User: I want to learn what makes an antibody a better binder of this target, a Barstar family protein from Sphingomonadaceae. Here are the starting sequences.
Target: MRTIELDASNWRSFPDFYEALLAGLGAPDWHGRNLDALIDSMVYGGINTIERPFRIQVIGVATAGKDAVDELRNAIVALVEEGAECVISGDCASIEIGPAGKAD
Starting heavy and light chains: VH: QVQLVQSGAEVKKPGSSVKVSCKASGGTSRYLAISWVRQAPGQGLEWMGGIIIRSGTTNYAQKFQGRVTITADESTSTAYMELSSLRSEDTAVYYCARVARYEIRYLDIWGQGTMVTVSS VL: DIQMTQSPSTLSASVGDRVTITCRASRDVNKLLAWYQQKPGKAPKLLIYLASNLHSGVPSRFSGSGSGTEFTLTISSLQPDDFATYYCQQSYYDPPLTFGGGTKVEIK

The predicted pose of the binder on its target:
């Protein structure tokens, strides 16, 4: 499983979260910076260079700006609703997107 | 599989309104967005606007702003398009179509079309 | 407003011919371009998305290419089922989704 590590220690606001995450995913320059866009690319695939299964590990959360951490939490909530396995604890967070489901 | 079924053909007089329904059925999808596209006889496709069913968020083509209202009922997975102050040039087939992906916004599933005829 | 211009507007061809249809955007739309096929009396049908990705069930004789402002749809060997009108559509700009004027492919 591919693991992408993000360092949140210098994140100030929610655009910093999107910048770091989208760079780590190899997202195209037209990728939207909102939760619906993240779900579309991370869960349904075919947009970013990184395809499921993958893991995002975030370090330095405790020193990140509140606005950025709030958006990380919002993303975790949305992704858990889509079946992701996520943990946020202390200075760290992880998001795991398992293998794609079988086509119906 | 998602299927889109539209309400039946309508004949309307100038100055009146028409409301066309589009019911989505089959399959499962957290994201469901519907676009409305019309086609006058012998003419091309013209996007009118769309709606995200769950949130009710709408957008409209500038040409139709003020005359078109798009609504949805999440509980029945049904979208509606109402066009007011009808004129003869509004005679067209009106299609609903599913927006396949939030980011890419291509129309992968289309309803059968609803003919609206505006005549005296 | 973005303008999508298709050429030619009408094209006459025979079964077995290689057919190329062009779509030009007035502004850069990256790869956010789709192609549709429509037969008289029927709803349009998606052929290609993201400029070059074939939609499920579309025959491999269809292909798409291009990015930015110039796009092509190619049918490598025209079949009887392919006589139809073809539309391009961009989705790069927030509003609106914009269609080209269409290209009608007719029997020669």
């Amino acid at each position: 499983m591919r693991t992408i590590e993000l360092d949140a220690s210098n994140w100030r606001s929610f655009p910093d979260f999107y910048e770091a995450l989208l760079a780590g995913l190899g997202a195209p320059d037209w990728h939207g910076r909102n939760l619906d866009a993240l779900i579309d690319s991370m869960v349904y695939g075919g947009i970013n260079t990184i395809e499921r299964p993958f893991r995002i590990q975030v370090i330095g959360v405790a020193t990140a700006g509140k606005d950025a951490v709030d958006e990380l939490r919002n993303a975790i909530v949305a992704l858990v609703e889509e079946g992701a396995e996520c943990v946020i604890s202390g200075d760290c967070a992880s998001i795991e997107i398992g293998p794609a489901g079988k086509a119906d | 599989q998602v299927q889109l079924v539209q309400s039946g053909a309508e004949v309307k007089k100038p100055g009146s309104s028409v409301k066309v329904s589009c019911k989505a059925s089959g399959g499962t999808s957290r994201y469901l967005a519907i676009s409305w596209v019309r086609q006058a006889p012998g003419q091309g496709l013209e996007w009118m606007g769309g709606i995200i069913i769950r949130s009710g968020t709408t957008n409209y083509a500038q040409k139709f702003q003020g005359r078109v209202t798009i609504t949805a009922d999440e509980s029945t997975s049904t979208a509606y398009m109402e066009l007011s102050s009808l004129r003869s040039e509004d005679t067209a087939v009106y299609y609903c179509a599913r927006v396949a992906r939030y980011e890419i916004r291509y129309l992968d599933i289309w309803g059968q079309g609803t003919m609206v005829t505006v005549s005296s | 407003d973005i303008q999508m211009t298709q050429s030619p507007s009408t094209l006459s061809a025979s079964v077995g011919d290689r057919v190329t249809i062009t779509c030009r955007a007035s502004r850069d739309v990256n790869k956010l371009l789709a192609w549709y096929q429509q037969k008289p009396g029927k709803a349009p049908k998606l052929l290609i998305y993201l400029a070059s990705n074939l939609h499920s069930g579309v025959p491999s004789r269809f292909s798409g290419s291009g990015s930015g402002t110039e796009f092509t749809l190619t049918i490598s060997s025209l079949q009887p089922d392919d006589f139809a009108t073809y539309y391009c559509q961009q989705s790069y700009y927030d509003p609106p989704l914009t269609f080209g004027g269409g290209t009608k492919v007719e029997i020669k």
How does the starting design sit?

Advisor: The structures here are models, and every effect on binding I describe comes from a computed interface score, not an experiment. Residues are numbered sequentially along each chain.

In the model, the heavy chain covers an acidic, helical part of the target. Heavy R30, in CDR-H1, forms salt bridges with target E81 and E82. In CDR-H3, heavy R101 pairs with D40 and packs on Y44, heavy Y102 packs on D36, A37 and D40, heavy E103 reaches W30, A37, D40 and I47, and heavy I104 packs on I47. The light chain gathers around target W30 through N30 and L32 in CDR-L1 and Y92 in CDR-L3.

Each edit is compared with the working design, the best so far, and is carried forward only if it is predicted to bind better.

User: Rate heavy E103->R + I104->Y: helps, hurts, or neutral?

Advisor: Hurts, by a large predicted margin. E103 packs on target W30, A37, D40 and I47 and hydrogen-bonds to the backbone of G32, while I104 packs on I47. The model places neither new side chain reliably. Swapping a small greasy residue for a bulky ring at 104 may disturb the fit, but the trial can't separate the two edits.

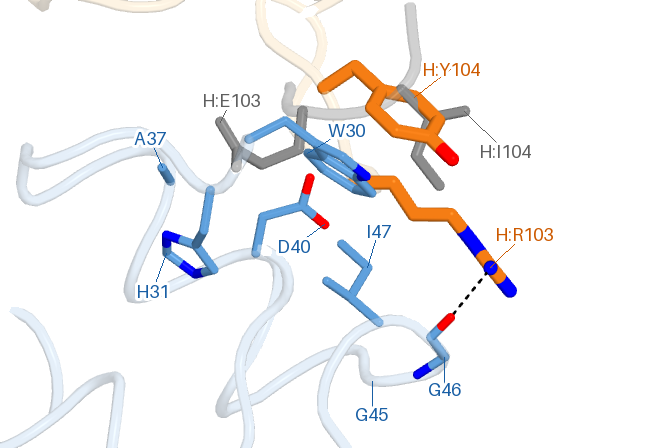
Heavy E103->R + I104->Y near target W30, A37, D40 and I47, with the old side chains gray, the new ones orange and the target's residues blue. Only one of the repeated predictions is pictured each time, with dashes for its possible hydrogen bonds; the text follows the consensus of the predictions, so the two can differ.

User: Does heavy R30->K + light L50->G bring about stronger binding than the working design has?

Advisor: No, binding is predicted to weaken greatly. Heavy R30 holds target E81 and E82 by salt bridges; light L50, in CDR-L2, only grazes W30 and G46. Lysine keeps the positive charge, so charge alone doesn't explain the drop. Glycine removes a whole side chain, and either edit could be responsible.

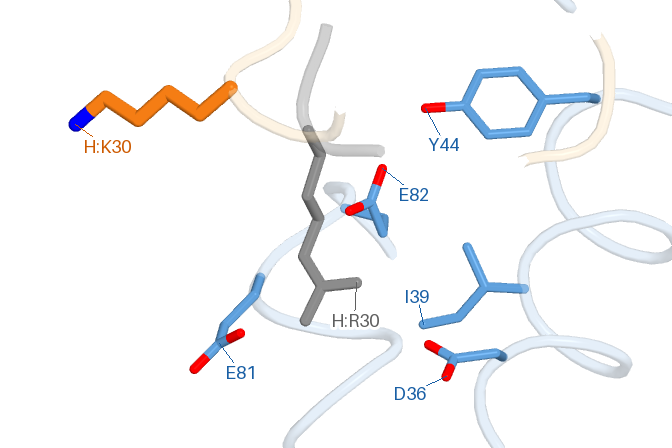
Heavy R30->K, laid onto the earlier pose, facing target E81 and E82.

User: Briefly: heavy R30->T + Y102->E and binding?

Advisor: Impairs it, according to the prediction, though less drastically than the edits so far. Threonine has no charge to offer target E81 and E82, and glutamate puts a negative charge where Y102 packed beside D36 and D40. Both changes plausibly suit an acidic surface poorly, but their shares are unknown.

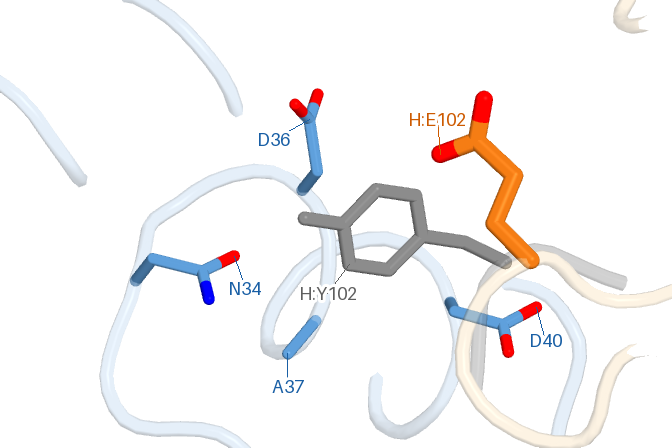
Heavy Y102->E, laid onto the earlier pose, beside target D36, A37 and D40.

User: If heavy R101->P + light L32->M were made, would binding to the target suffer?

Advisor: Yes, it is predicted to suffer badly. Heavy R101 has a salt bridge with target D40, hydrogen bonds to the backbone of D40 and G45, and packing on Y44. Proline can't replace that charge, which probably matters. Light L32 packs on W30, and methionine is also nonpolar, so its part in the loss is unclear.

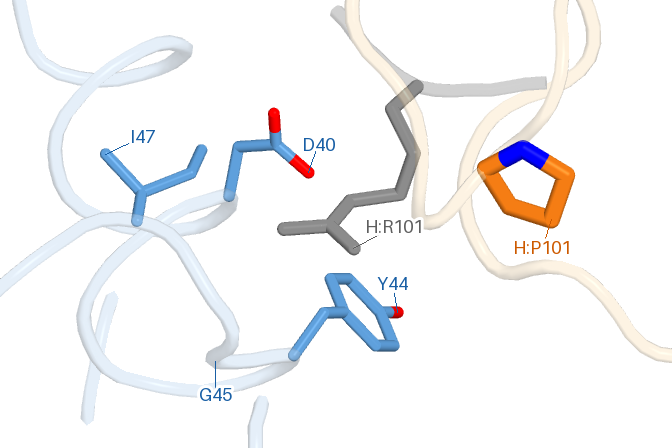
Heavy R101->P, laid onto the earlier pose, near target D40, Y44 and G45.

User: True or false: heavy Y102->P makes the binder a weaker binder of the target.

Advisor: True, it becomes much weaker by prediction. This edit stands alone, so the loss belongs to it in this setting. Y102 packs on target D36, A37 and D40; proline is smaller and has no aromatic ring, so it probably covers less of that surface. Its new position isn't modelled with confidence.

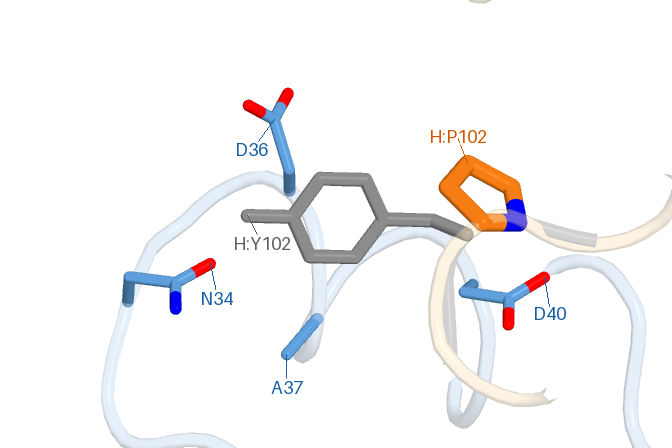
Heavy Y102->P, laid onto the earlier pose, beside target D36, A37 and D40.

User: Could heavy R30->P + R101->V cost the binder some of its grip on the target?

Advisor: Yes, the predicted grip loosens greatly. The pair removes two positive charges, one facing target E81 and E82, the other facing D40. Losing both salt-bridge partners is a likely reason, though the trial can't say which loss weighs more.

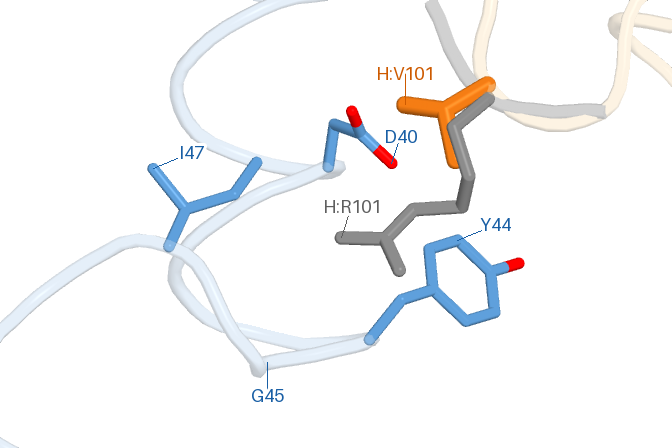
Heavy R101->V, laid onto the earlier pose, near target D40, Y44 and G45.

User: Rate heavy I104->Y + light L32->N: helps, hurts, or neutral?

Advisor: Hurts, and the predicted loss is large. Heavy I104 packs on target I47, and light L32 packs on W30. Asparagine is polar and so probably a poorer partner for W30; tyrosine is much bulkier than isoleucine. With both changed at once, neither can be blamed alone.

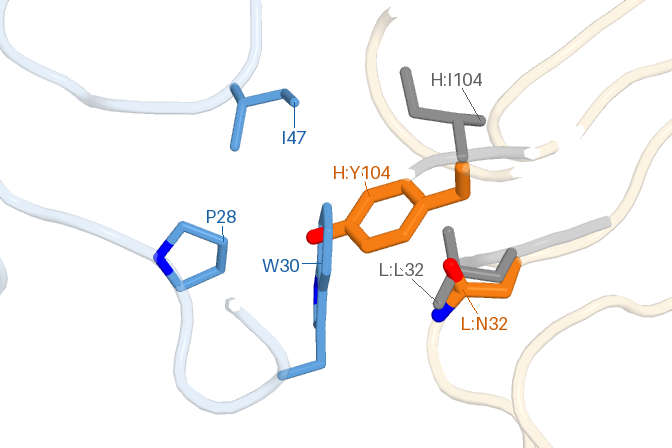
Heavy I104->Y + light L32->N, laid onto the earlier pose, near target I47 and W30.

User: Does light N30->K bring about stronger binding than the working design has?

Advisor: Yes, stronger binding is predicted, so K30 joins the working design. N30 only packs on target W30. K30 keeps that packing and adds a salt bridge with D29, a likely source of the gain. Heavy E103 now also packs on H31, though its negative charge sits close to that of D40.

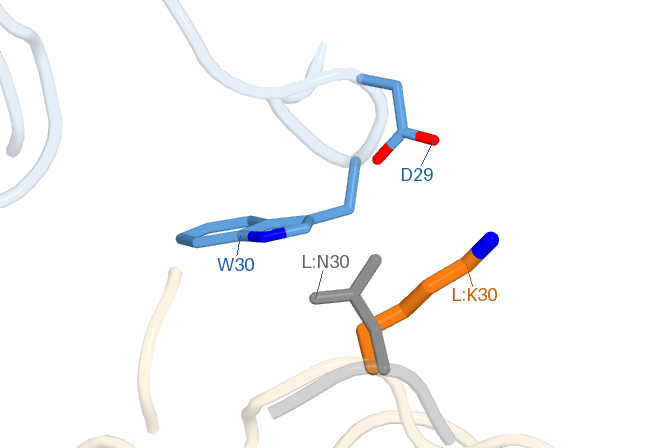
Light N30->K beside target D29 and W30.

User: Briefly: heavy Y102->H + light K30->W and binding?

Advisor: Impairs it severely, in the prediction. Light K30 gives up its charge, and with it the means to pair with target D29. Heavy Y102, which packs on D36, A37 and D40 and whose backbone hydrogen-bonds to D40, becomes a smaller ring. Neither new residue is placed dependably, and the two effects can't be split.

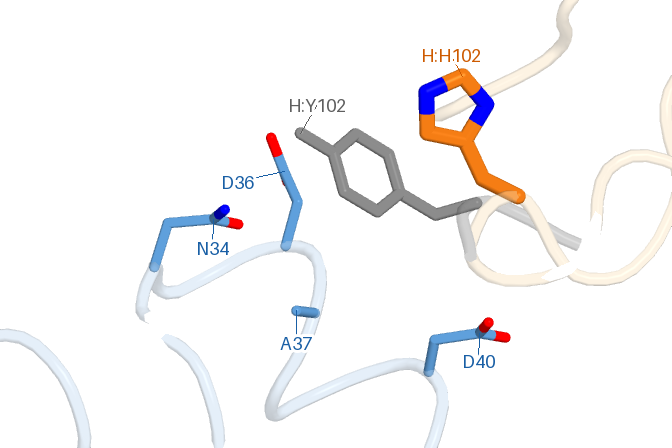
Heavy Y102->H, laid onto the earlier pose, beside target D36, A37 and D40.

User: If heavy Y102->I were made, would binding to the target suffer?

Advisor: Yes, it is expected to suffer, clearly but not drastically. I102 makes only slight contact with target D36 and D40, and the packing on A37 and the backbone hydrogen bond to D40 are gone. Heavy E103 gains packing on I47 and no longer crowds D40 with its charge, but that apparently doesn't make up for the lost contact.

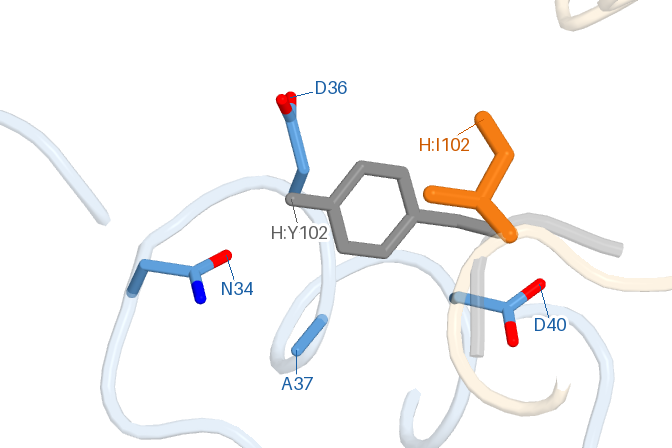
Heavy Y102->I beside target D36, A37 and D40.

User: True or false: heavy Y102->R makes the binder a weaker binder of the target.

Advisor: False; its predicted binding barely shifts, and the working design keeps Y102. R102 gives up packing on target A37 and its own backbone hydrogen bond to D40, but gains salt bridges with D36 and E82 and packs on I39. The new charge pairs probably offset what is lost.

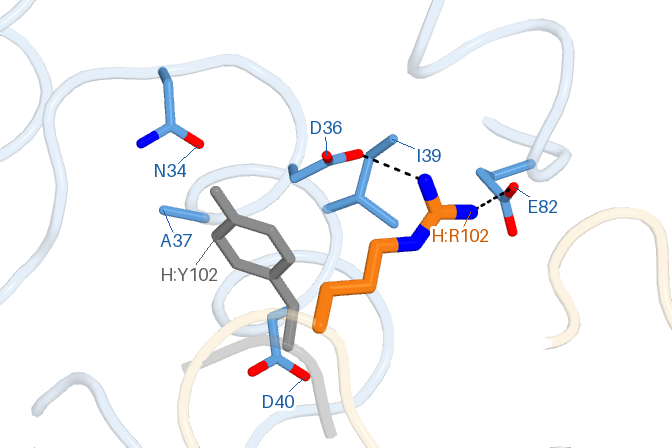
Heavy Y102->R among target D36, I39, D40 and E82.

User: Could light L32->V + Y92->N cost the binder some of its grip on the target?

Advisor: Yes, the grip is predicted to loosen greatly. Both residues pack on target W30. Valine is smaller than leucine, and asparagine lacks tyrosine's aromatic ring, so W30 is probably less well covered. How much each edit contributes is unknown.

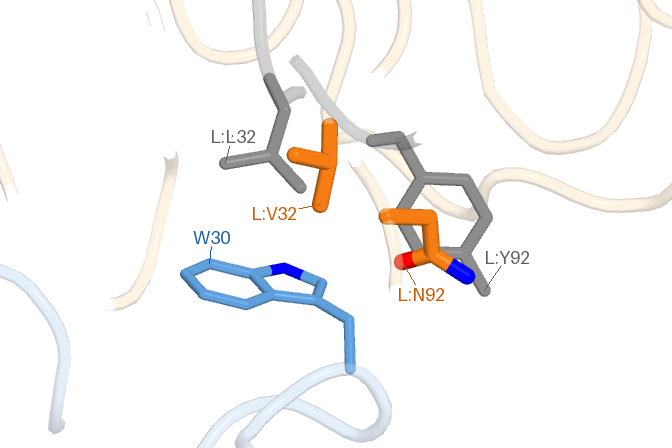
Light L32->V + Y92->N around target W30.

User: Rate light L32->S: helps, hurts, or neutral?

Advisor: Hurts, with a large predicted loss, and here no second edit shares the blame. L32 packs on target W30. Serine is small and polar, so it likely gives that big aromatic side chain too little nonpolar contact.

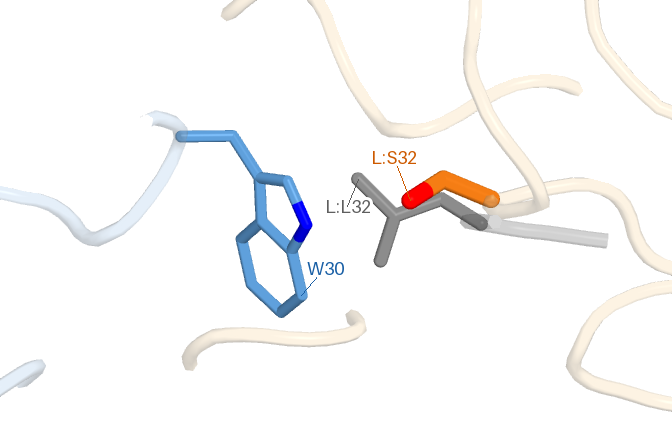
Light L32->S beside target W30.

User: Does heavy R101->Y + light L32->A bring about stronger binding than the working design has?

Advisor: No, binding is predicted to weaken greatly. Tyrosine can pack but carries no positive charge for target D40, and alanine leaves less side chain against W30. Both losses are plausible causes, and the trial doesn't rank them.

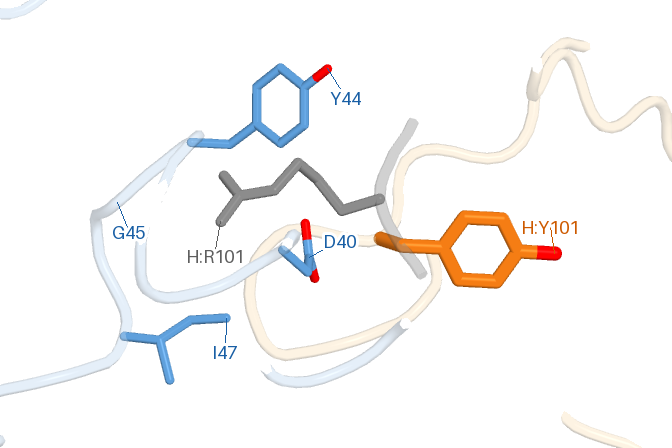
Heavy R101->Y, laid onto the earlier pose, near target D40, Y44 and G45.

User: Briefly: heavy Y102->P + E103->N and binding?

Advisor: Improves it, by a large predicted margin, and both edits are carried forward. P102 still packs on target D36 and D40. N103 keeps most of E103's contacts, adds side-chain hydrogen bonds to D40 and to the backbone of A37, and brings no negative charge near D40, which probably helps. Proline alone at 102 fared badly in the starting design, so its effect seems to depend on its surroundings. Asparagine hasn't been tried alone.

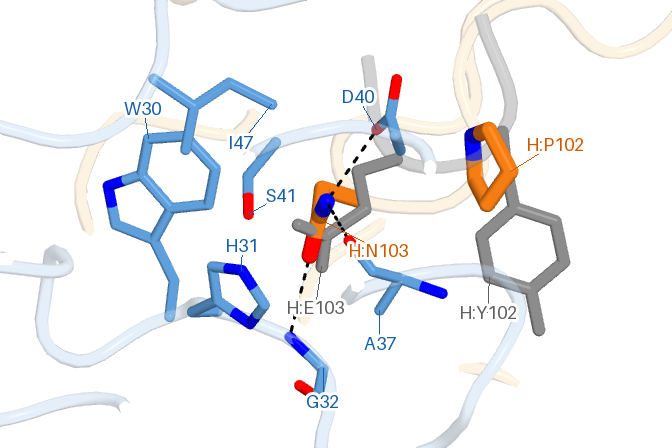
Heavy Y102->P + E103->N around target H31, A37, D40 and I47.

User: If heavy N103->D were made, would binding to the target suffer?

Advisor: Yes, it is predicted to suffer badly. Aspartate is close to asparagine in size but negatively charged, so repulsion from target D40 is a likely reason. The model gives no dependable position for D103, so its actual contacts remain unknown.

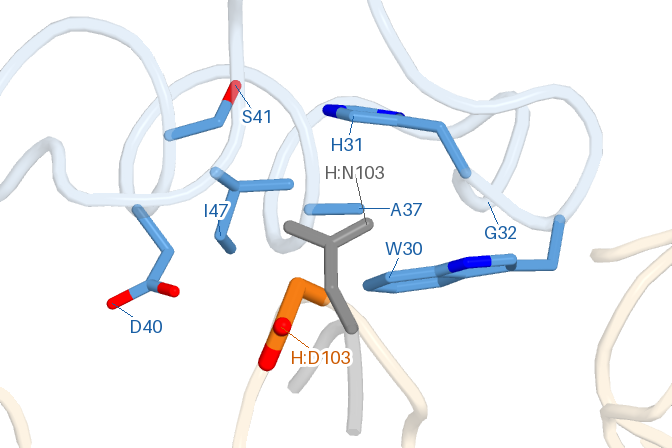
Heavy N103->D near target H31, A37 and D40.

User: True or false: heavy S29->R + A100->L makes the binder a weaker binder of the target.

Advisor: False, it becomes a stronger binder by prediction, and the working design takes both edits. S29, in CDR-H1, had no lasting contact, whereas R29 packs on target Y44. L100, in CDR-H3, touches nothing steadily, as A100 did before it. N103 even loses packing on W30 and a hydrogen bond to H31, so the contacts explain the gain only in part, and it can't be assigned to one edit.

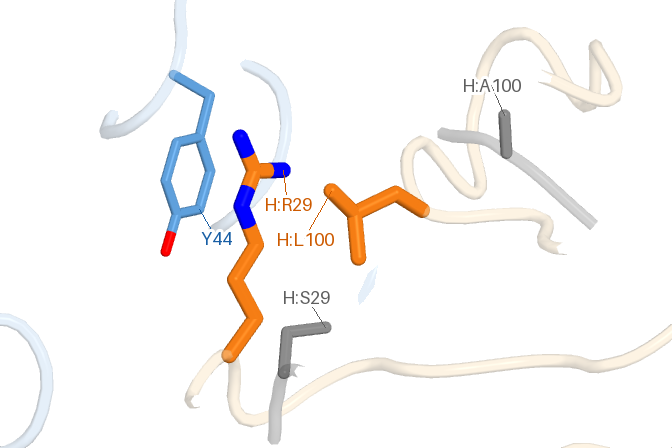
Heavy S29->R + A100->L, with target Y44 shown.

User: Could heavy Y31->M + light K30->Y cost the binder some of its grip on the target?

Advisor: Yes, the predicted grip loosens greatly. Light Y30 still packs on target D29 and W30 but has no charge for a salt bridge with D29. Heavy M31 packs on Y44 instead of D36, and nearby heavy R30 loses its salt bridge with E81. The lost charge pairs are a likely cause, though the edits aren't separated.

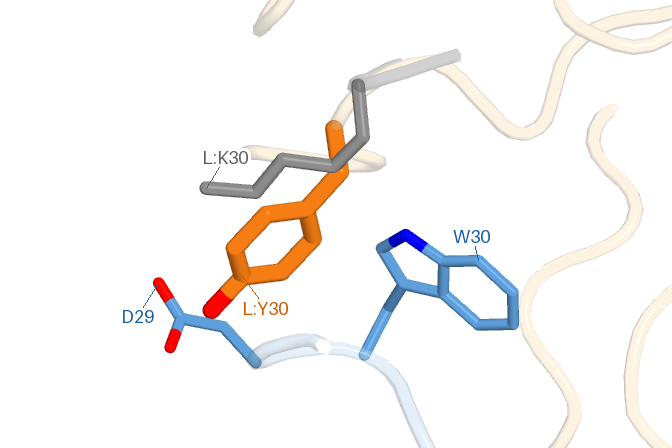
Light K30->Y beside target D29 and W30.

User: Which design comes out on top?

Advisor: The one carrying light N30->K and heavy Y102->P, E103->N, S29->R and A100->L. It is predicted to bind far better than the starting design.
Final heavy and light chains: VH: QVQLVQSGAEVKKPGSSVKVSCKASGGTRRYLAISWVRQAPGQGLEWMGGIIIRSGTTNYAQKFQGRVTITADESTSTAYMELSSLRSEDTAVYYCARVLRPNIRYLDIWGQGTMVTVSS VL: DIQMTQSPSTLSASVGDRVTITCRASRDVKKLLAWYQQKPGKAPKLLIYLASNLHSGVPSRFSGSGSGTEFTLTISSLQPDDFATYYCQQSYYDPPLTFGGGTKVEIK

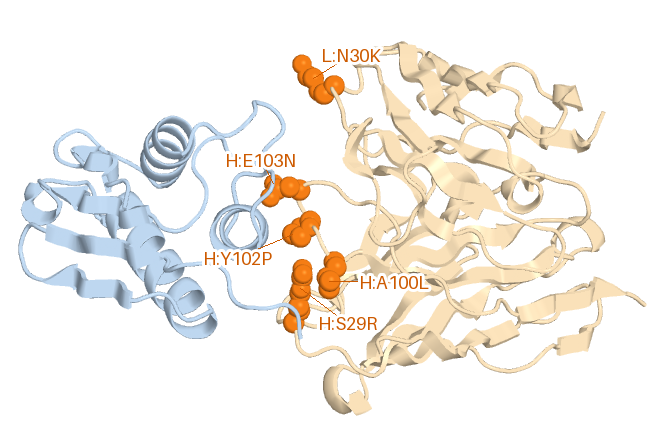
The whole final complex, with the target pale blue, the binder pale orange and the side chains that differ from the start shown as orange spheres.

User: So what does this target want from a binder?

Advisor: The predictions favor positive charge facing the target's acidic residues and nonpolar cover over its W30.

On the heavy chain, they favor arginine at 101, against target D40 and Y44, and at 30, against E81. Every replacement at either position did badly, though always alongside another edit. Position 103 favors a neutral, hydrogen-bonding asparagine when proline is at 102; aspartate there is strongly disfavored. Position 102 depends on context: tyrosine and arginine score alike beside E103, isoleucine is worse, and proline does well only in the trial that also brings N103. I104 is worth keeping against I47, though tyrosine there was never tested alone. R29 and L100 are favored as a pair.

On the light chain, lysine at 30 suits both D29 and W30. Leucine at 32 is best left alone: serine by itself is costly, and no other replacement did well in combination. Y92 also packs on W30, but its one replacement came with a change at 32.

What to avoid, then, is adding negative charge near D40, giving up the arginines that face the acidic residues, or thinning the cover over W30.